# Side-chain mutations in a nanobody against an HTH cro/C1-type protein

The target is an HTH cro/C1-type domain-containing protein from Bacillales.

Target sequence: MDKEIIKFIRKNYNLSQREFAKMINCSFSLVALIEIGKRNVSDNIEKKIKNAFGLEAQDIESITSIIKEIGRGMPPFS

Starting nanobody, numbered sequentially along the chain: QVQLQESGGGLVQPGGSLRLSCAASGFTSPFSIDNWVRQAPGEGREWVSSILGKGDFTYYADSVKGRFTIARDNVKNTLYLLMDSLKSDDTAVYYCARREILINESEPIMTSWGQGTQVTVSS

Predicted starting complex, target first:
């Protein structure tokens, strides 16, 4: 999980960085640093995100796949 | 299932402008990607633009960059395509499409299509 996936999840739940940090039980500063690329997403933070939003590994894979298709300039349709 | 309805197409001269709308109704996932796709007569579908993250991430095909703007109104659940500097090559049926990521489902991605709206650019 990387900063683009985290920002996508946060924005799709219509949450500020502060609200997101509170929901997943971490500091606001950590969320801010991750999103600007100054900190990596730890396994612990990934687990907190999955638990807070009821996401499983397959859900994260689906989100990642779609974002990567678009970022490569490929159509989001097959 | 979400239902999508395009509007705003029409006949316009080269260099003209149009705004397409796509109204969405029905159930939708928090993880959706909205798209414009076009199809000219006798051709395959061509991806035009995508918007995700409730409007924070926008993408464009090279053929429309700088001329087209994708936008969305999250309150009205409406997708827009603002088309400027239109050319004859932009003549096509324009479709909106929504891809939804279905959390914890065996079929994790569902795609819904509108009926299309005709855009004709001719002198």
């Amino acid at each position: 999980m990387d900063k683009e996936i985290i920002k996508f999840i946060r924005k799709n739940y219509n949450l500020s960085q502060r609200e997101f940090a509170k929901m997943i039980n971490c500091s606001f500063s950590l969320v801010a640093l991750i999103e600007i690329g100054k900190r990596n997403v730890s396994d612990n933070i990934e687990k907190k995100i999955k638990n807070a939003f009821g996401l499983e590994a397959q859900d994260i894979e689906s989100i990642t796949s779609i974002i990567k298709e678009i970022g490569r300039g490929m159509p989001p349709f097959s | 299932q979400v239902q999508l309805q395009e509007s705003g197409g029409g006949l316009v001269q080269p260099g003209g402008s149009l705004r397409l709308s796509c109204a969405a109704s029905g159930f939708t996932s928090p993880f959706s990607i909205d798209n414009w796709v076009r199809q000219a007569p006798g051709e395959g579908r061509e991806w035009v633009s995508s918007i995700l993250g409730k409007g924070d991430f926008t993408y464009y095909a090279d053929s429309v960059k700088g001329r087209f703007t994708i936008a969305r109104d999250n309150v009205k659940n409406t997708l827009y395509l603002l088309m400027d500097s239109l050319k004859s090559d932009d003549t096509a049926v324009y479709y909106c499409a929504r891809r939804e990521i279905l959390i914890n489902e065996s079929e994790p991605i569902m795609t819904s299509w509108g009926q299309g709206t005709q855009v004709t650019v001719s002198s």

Every structure described here, and every gain, loss or tie, is computed rather than measured.

## 1. Position 99

The first mutant has isoleucine in place of Arg99, a CDR3 residue that forms a salt bridge with target Glu69, hydrogen-bonds to the Pro76 backbone and lies against Pro76 and Phe77. Predicted affinity rises, and this becomes the incumbent.

Ile99 keeps only the Phe77 contact. A compact hydrophobe probably suits that ring's surroundings better than a flexible, charged side chain that is costly to desolvate.

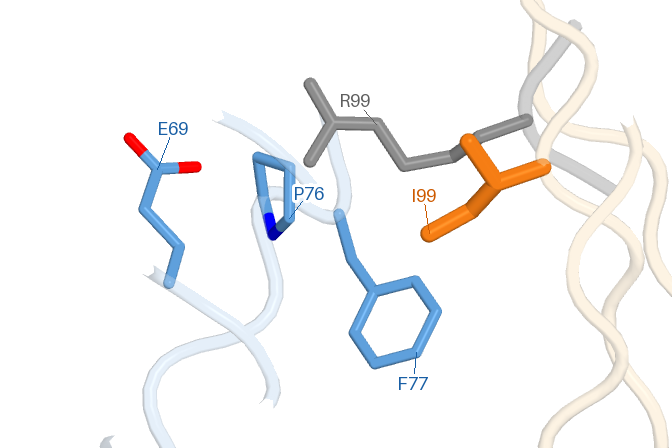
Isoleucine (orange) in place of Arg99 (gray), with target Glu69, Pro76 and Phe77 (blue). Here and below, any dashes link polar atoms that lie close in one sampled model; the text follows the consensus of the predictions, so the two can differ.

## 2. Position 52

Glutamine goes in place of CDR2's Leu52, which touches target Phe8, Ile67 and Ile70. The mutant underperforms in silico and is dropped.

Its placement is uncertain, so I can only infer that a polar amide is a poor partner for these hydrophobic helix residues.

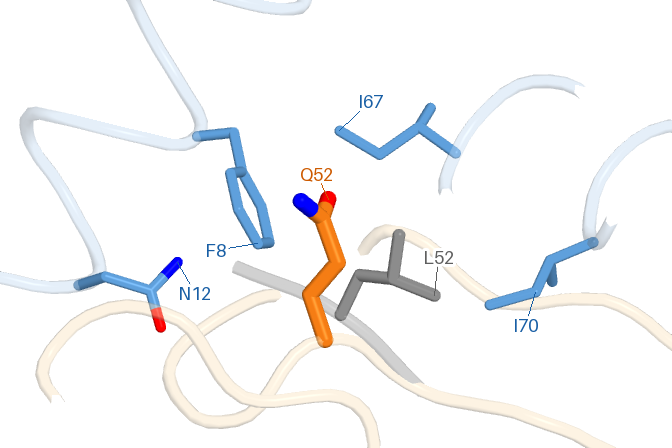
Glutamine in place of Leu52, overlaid on the earlier pose, with target Phe8, Asn12, Ile67 and Ile70.

## 3. Position 59

Next comes leucine in place of Tyr59, whose ring extends from CDR2 onto target Ile70 and Gly71. The predicted loss is large, and tyrosine stays.

No reliable pose emerges. Glycine leaves the helix backbone exposed, and a flat ring may cover that surface better than a branched side chain.

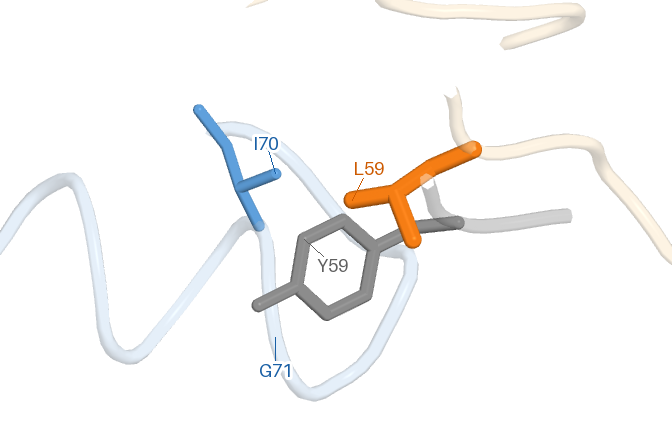
Leucine in place of Tyr59, with target Ile70 and Gly71.

## 4. Position 104

In CDR3, serine stands in place of Asn104, which hydrogen-bonds to the backbone of target Gly54 and, through its own backbone, to Asp59. Computed binding is essentially unchanged, so the incumbent stands.

Ser104 keeps the backbone bond to Asp59 and turns its side chain to that residue too, apparently an even trade for Gly54.

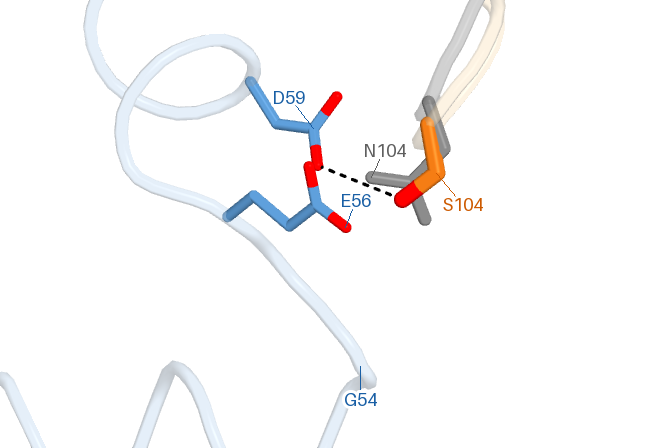
Serine in place of Asn104, with target Gly54, Glu56 and Asp59.

## 5. Positions 31 and 57

This mutant pairs leucine in place of Phe31 in CDR1 with isoleucine in place of Phe57 in CDR2. Phe31 contacts target Phe8, Ile9, Asn12, Tyr13, Leu55 and Ile63, while Phe57 rests on Lys7. The result is a predicted gain, and both mutations carry forward.

Leu31 retains Phe8, Asn12 and Tyr13, and Ile57 only grazes Lys7. These reduced contacts do not explain the gain, and neither mutation can be credited alone.

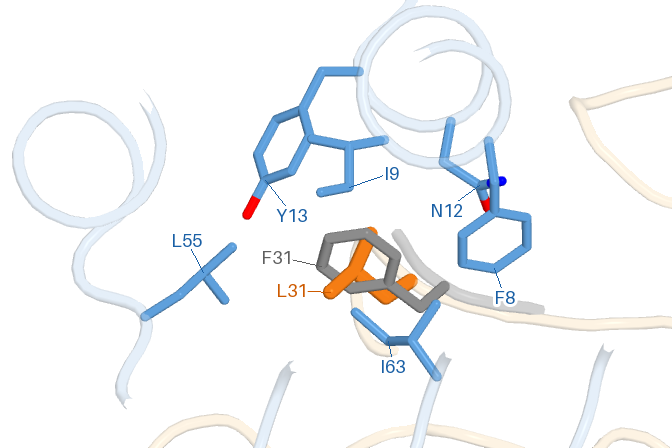
Leucine in place of Phe31, with target Phe8, Ile9, Asn12, Tyr13, Leu55 and Ile63.

## 6. Position 59

Here arginine goes in place of the binder's Tyr59, still seated on target Ile70 and Gly71. Predicted affinity falls sharply.

Arg59 keeps Ile70 and forms a salt bridge with target Glu4, but leaves Gly71. Together with the leucine result, this suggests that the ring's fit matters more than an added charge pair.

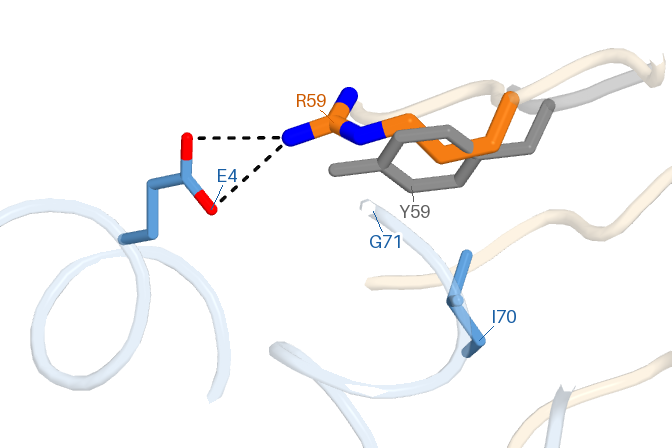
Arginine in place of Tyr59, with target Glu4, Ile70 and Gly71.

## 7. Position 50

The mutation is aspartate in place of Ser50, a CDR2 residue that just brushes target Ile70. Computed binding goes down steeply.

Asp50 presses against Ile70 and hydrogen-bonds to the Gly71 backbone, while binder Asn35 and Val37 lose target Phe77 and binder Leu52 loses Ile67. Burying a carboxylate beside hydrophobic surface likely costs more than the hydrogen bond repays.

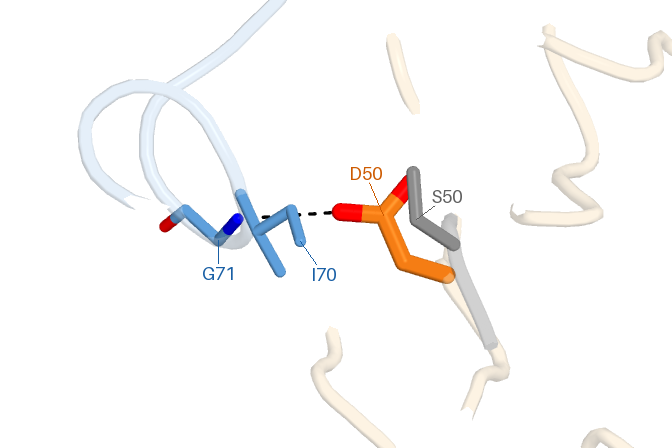
Aspartate in place of Ser50, with target Ile70 and Gly71.

## 8. Position 35

Valine is tried in place of CDR1's Asn35, which sits against target Phe77. This brings a large predicted loss.

Val35 makes no lasting contact with the target. Hydrophobicity alone seems insufficient near Phe77, and valine may simply lack the reach.

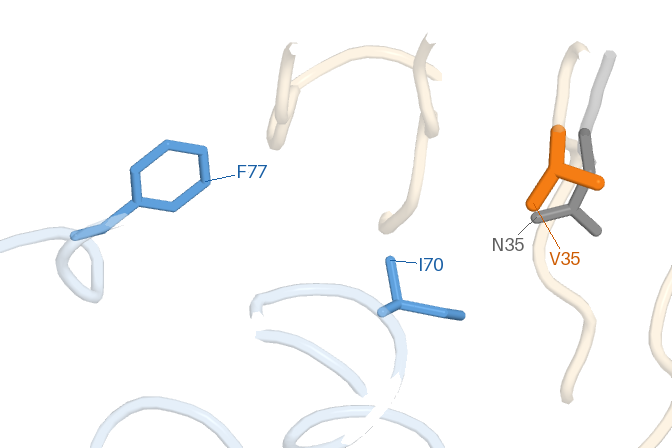
Valine in place of Asn35, with target Ile70 and Phe77.

## 9. Positions 30 and 101

Arginine in place of Pro30 accompanies leucine in place of Ile101. The CDR1 proline touches target Tyr13, and the CDR3 isoleucine touches Phe8, Ile63 and Ile66. The pair underperforms the incumbent in silico.

Both new residues keep the same partners, so the contacts reveal neither the cause nor which mutation is responsible.

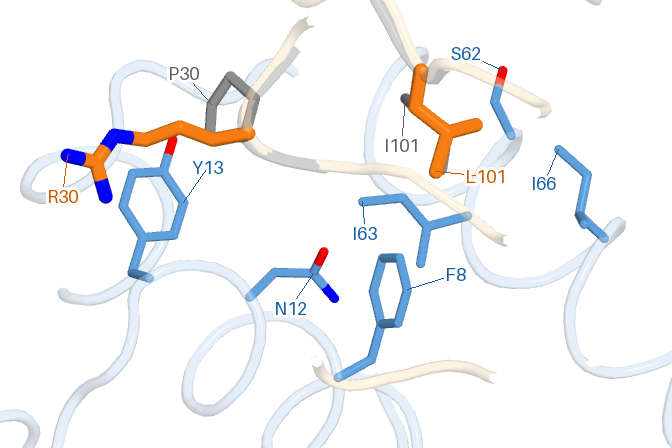
Arginine in place of Pro30 and leucine in place of Ile101, with target residues including Phe8, Tyr13, Ile63 and Ile66.

## 10. Positions 97 and 111

Phenylalanine goes in place of both Ala97 and Thr111 in CDR3. The alanine lies at the edge of contact with target Phe77, and the threonine leans on it. Predicted affinity falls far below the incumbent's.

The complex cannot be modelled with confidence. Two added rings could overcrowd the space Phe77 occupies, though either alone might be to blame.

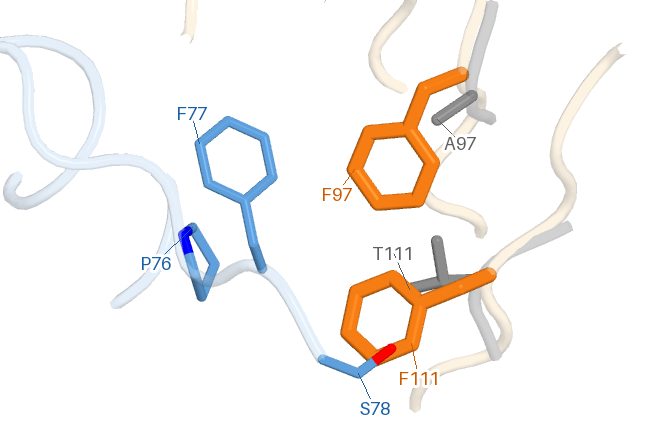
Phenylalanines in place of Ala97 and Thr111, with target Pro76, Phe77 and Ser78.

## 11. Positions 54 and 104

The binder now takes isoleucine in place of Lys54, a CDR2 neighbour of target Asn12, and aspartate in place of Asn104, which bonds to target Gly54 and Asp59. Computed binding goes down by a wide margin.

There is no trustworthy pose. Repulsion between Asp104 and the target's Glu56 and Asp59 is plausible, but losing the lysine could matter as much.

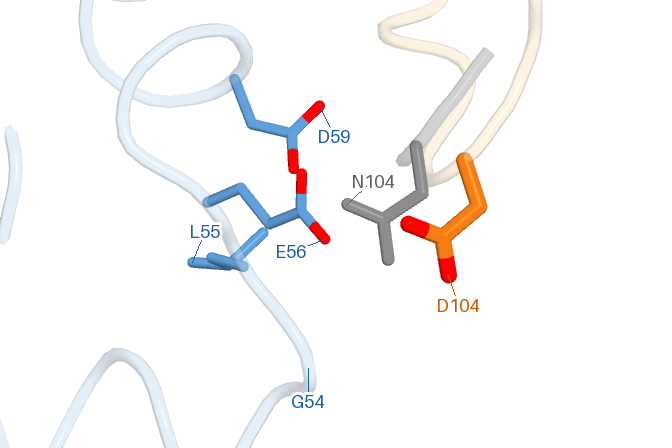
Aspartate in place of Asn104, with target Gly54, Leu55, Glu56 and Asp59.

## 12. Positions 32 and 53

This mutant has glycine in place of Ser32 in CDR1 and leucine in place of Gly53 in CDR2. Ser32's backbone bonds to target Asn12, while Gly53 skims Phe8, Lys11 and Asn12. A large predicted loss follows.

The backbone bond survives, Leu53 hardly reaches Asn12, and binder Leu52 trades target Ile67 for Lys11. Removing a glycine from one loop and adding one to another may disturb either loop's shape.

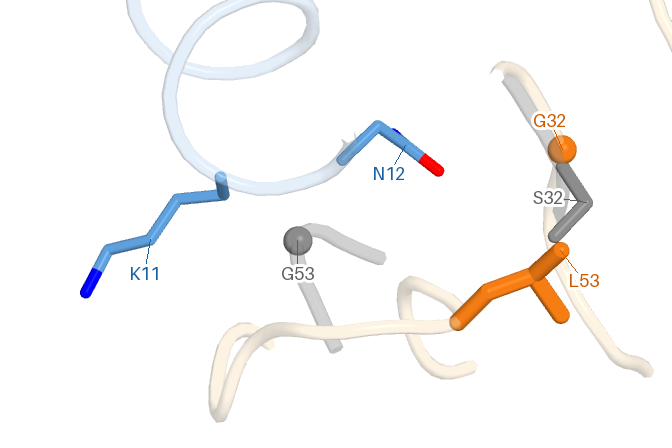
Glycine in place of Ser32 and leucine in place of Gly53, with target Lys11 and Asn12.

## 13. Positions 32 and 104

Tyrosine in place of Ser32 comes with arginine in place of Asn104. The serine bonds to target Asn12, the asparagine to Gly54 and Asp59. The mutant outperforms in silico and becomes the incumbent.

Those bonds persist, and Arg104 also lies along target Gly54 and Glu56. The backbones of binder Pro30 and Lys54 gain bonds to Asn12, although binder Asp56 loses its salt bridge to Lys11. Closer engagement of Asn12 may help, but this mutant cannot separate the two mutations.

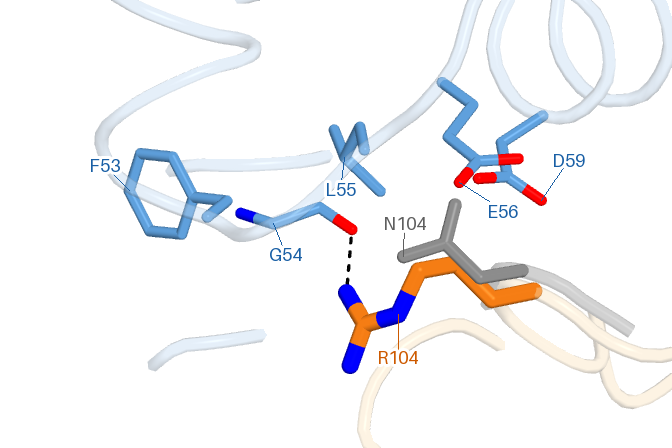
Arginine in place of Asn104, with target Phe53, Gly54, Leu55, Glu56 and Asp59.

## 14. Positions 97 and 111

Next are valine in place of Ala97 and isoleucine in place of Thr111. Both old residues touch target Phe77, and the threonine also hydrogen-bonds with Ser78. Predicted affinity holds about level, and the incumbent is kept.

Both replacements contact Phe77, but the Ser78 bonds disappear. Extra hydrophobic surface perhaps offsets them, and moderate bulk seems tolerable where paired phenylalanines are not.

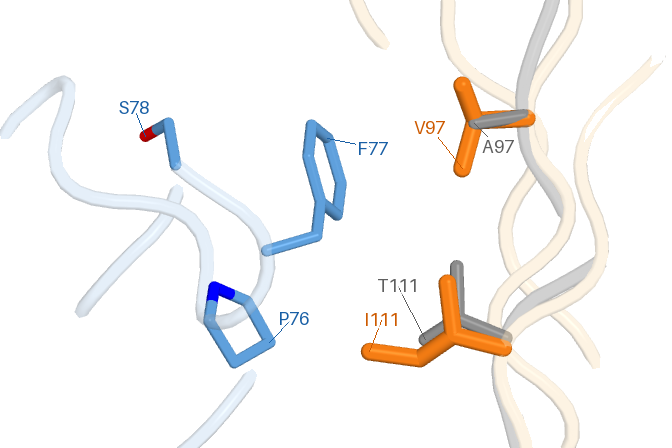
Valine in place of Ala97 and isoleucine in place of Thr111, with target Pro76, Phe77 and Ser78.

## 15. Position 109

Threonine goes in place of Ile109, which touches target Ile66 and Ser78 from CDR3. Computed binding goes down, so isoleucine remains.

Thr109 scarcely meets Ile66, and binder Ile101 loses both Phe8 and Ile66. The smaller, more polar residue probably loosens this hydrophobic cluster.

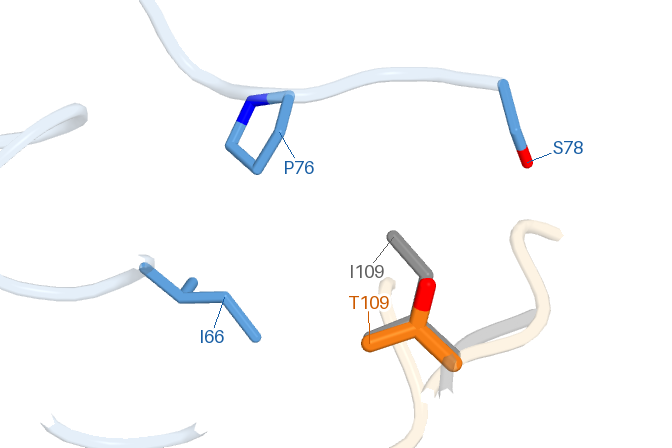
Threonine in place of Ile109, with target Ile66, Pro76 and Ser78.

## 16. Position 32

With binder Arg104 retained, serine returns in place of Tyr32, whose backbone bonds to target Asn12. The mutant underperforms heavily in silico.

Ser32 keeps that bond, but binder Lys54 loses its backbone bond to Asn12, Leu31 loses target Ile9, and Asp56 loses a salt bridge to target Lys7, while other contacts form. This isolates tyrosine as important in the incumbent, perhaps because its ring braces the neighbouring loops.

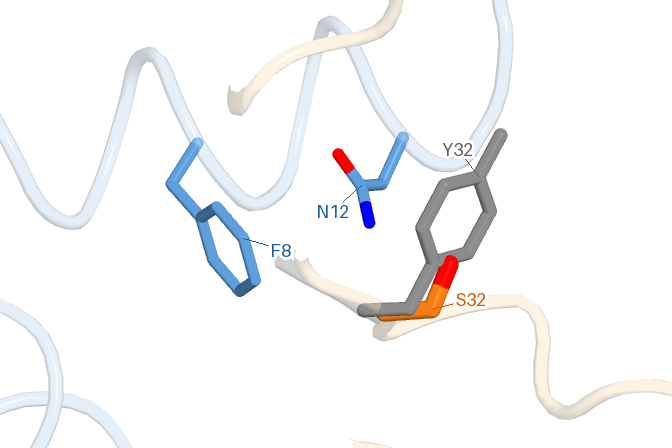
Serine in place of Tyr32, with target Phe8 and Asn12.

## 17. Position 35

This time tyrosine stands in place of binder Asn35, which contacts target Phe77. Predicted affinity falls a long way.

Tyr35 meets target Pro76 instead, and binder Pro30, Leu31 and Leu52 lose contacts with Asn12, Ile9 and Ile67 respectively. Given the valine result, this position seems to need asparagine's particular size and polarity.

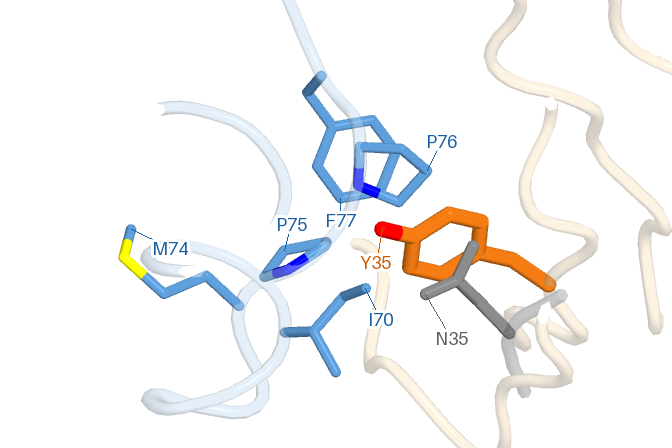
Tyrosine in place of Asn35, with target Ile70, Met74, Pro75, Pro76 and Phe77.

## 18. Position 30

Isoleucine goes in place of binder Pro30, which rests on target Tyr13 and bonds through its backbone to Asn12. Computed binding goes up, and the mutation is kept.

Ile30 preserves both interactions and adds packing against Asn12, although binder Leu31 loses Ile9. The branched side chain likely covers this part of the helix more fully.

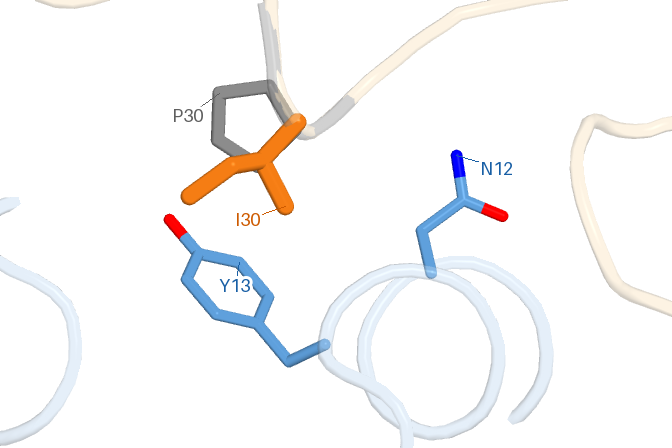
Isoleucine in place of Pro30, with target Asn12 and Tyr13.

## What the predictions favor

Mutant 18 is the best overall, with a confidently modelled interface and a large predicted gain over the start. It carries Ile30, Leu31, Tyr32, Ile57, Ile99 and Arg104.

Final sequence: QVQLQESGGGLVQPGGSLRLSCAASGFTSILYIDNWVRQAPGEGREWVSSILGKGDITYYADSVKGRFTIARDNVKNTLYLLMDSLKSDDTAVYYCARIEILIRESEPIMTSWGQGTQVTVSS

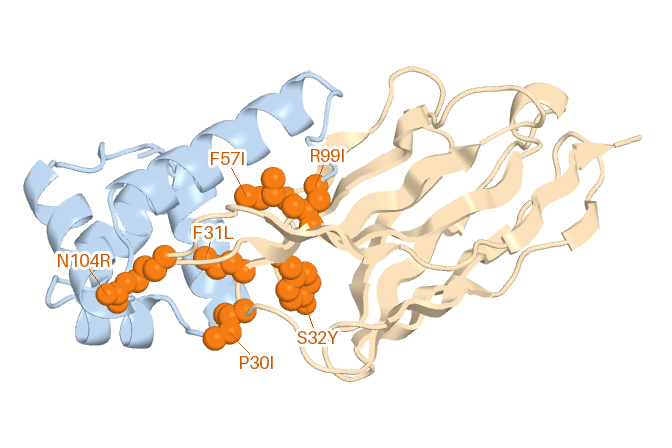
The final complex, with the target pale blue, the binder pale orange and side chains that differ from the start as orange spheres.

Against the target's helices, the predictions favor hydrophobic side chains: binder Leu52 on Phe8 and Ile67, Ile101 and Ile109 around Ile66, and the Tyr59 ring over Ile70 and Gly71. Near target Asn12 and Tyr13, they favor aliphatic residues at binder positions 30 and 31, tyrosine at 32, and backbone hydrogen bonds to Asn12.

Target Phe77 is best enclosed by binder Asn35, framework Val37 and Trp113, isoleucine at 99, and modestly sized residues at 97 and 111. Binder position 104 accepts several polar residues; arginine pairs with target Glu56 in the final model, though its own benefit is unproven.

The predictions disfavor polar replacements at binder positions 52 and 109, a carboxylate at 50, losing the ring at 32 or 59, valine or tyrosine at 35, and paired aromatics at 97 and 111. A new salt bridge or hydrogen bond does not appear to make up for disturbed packing.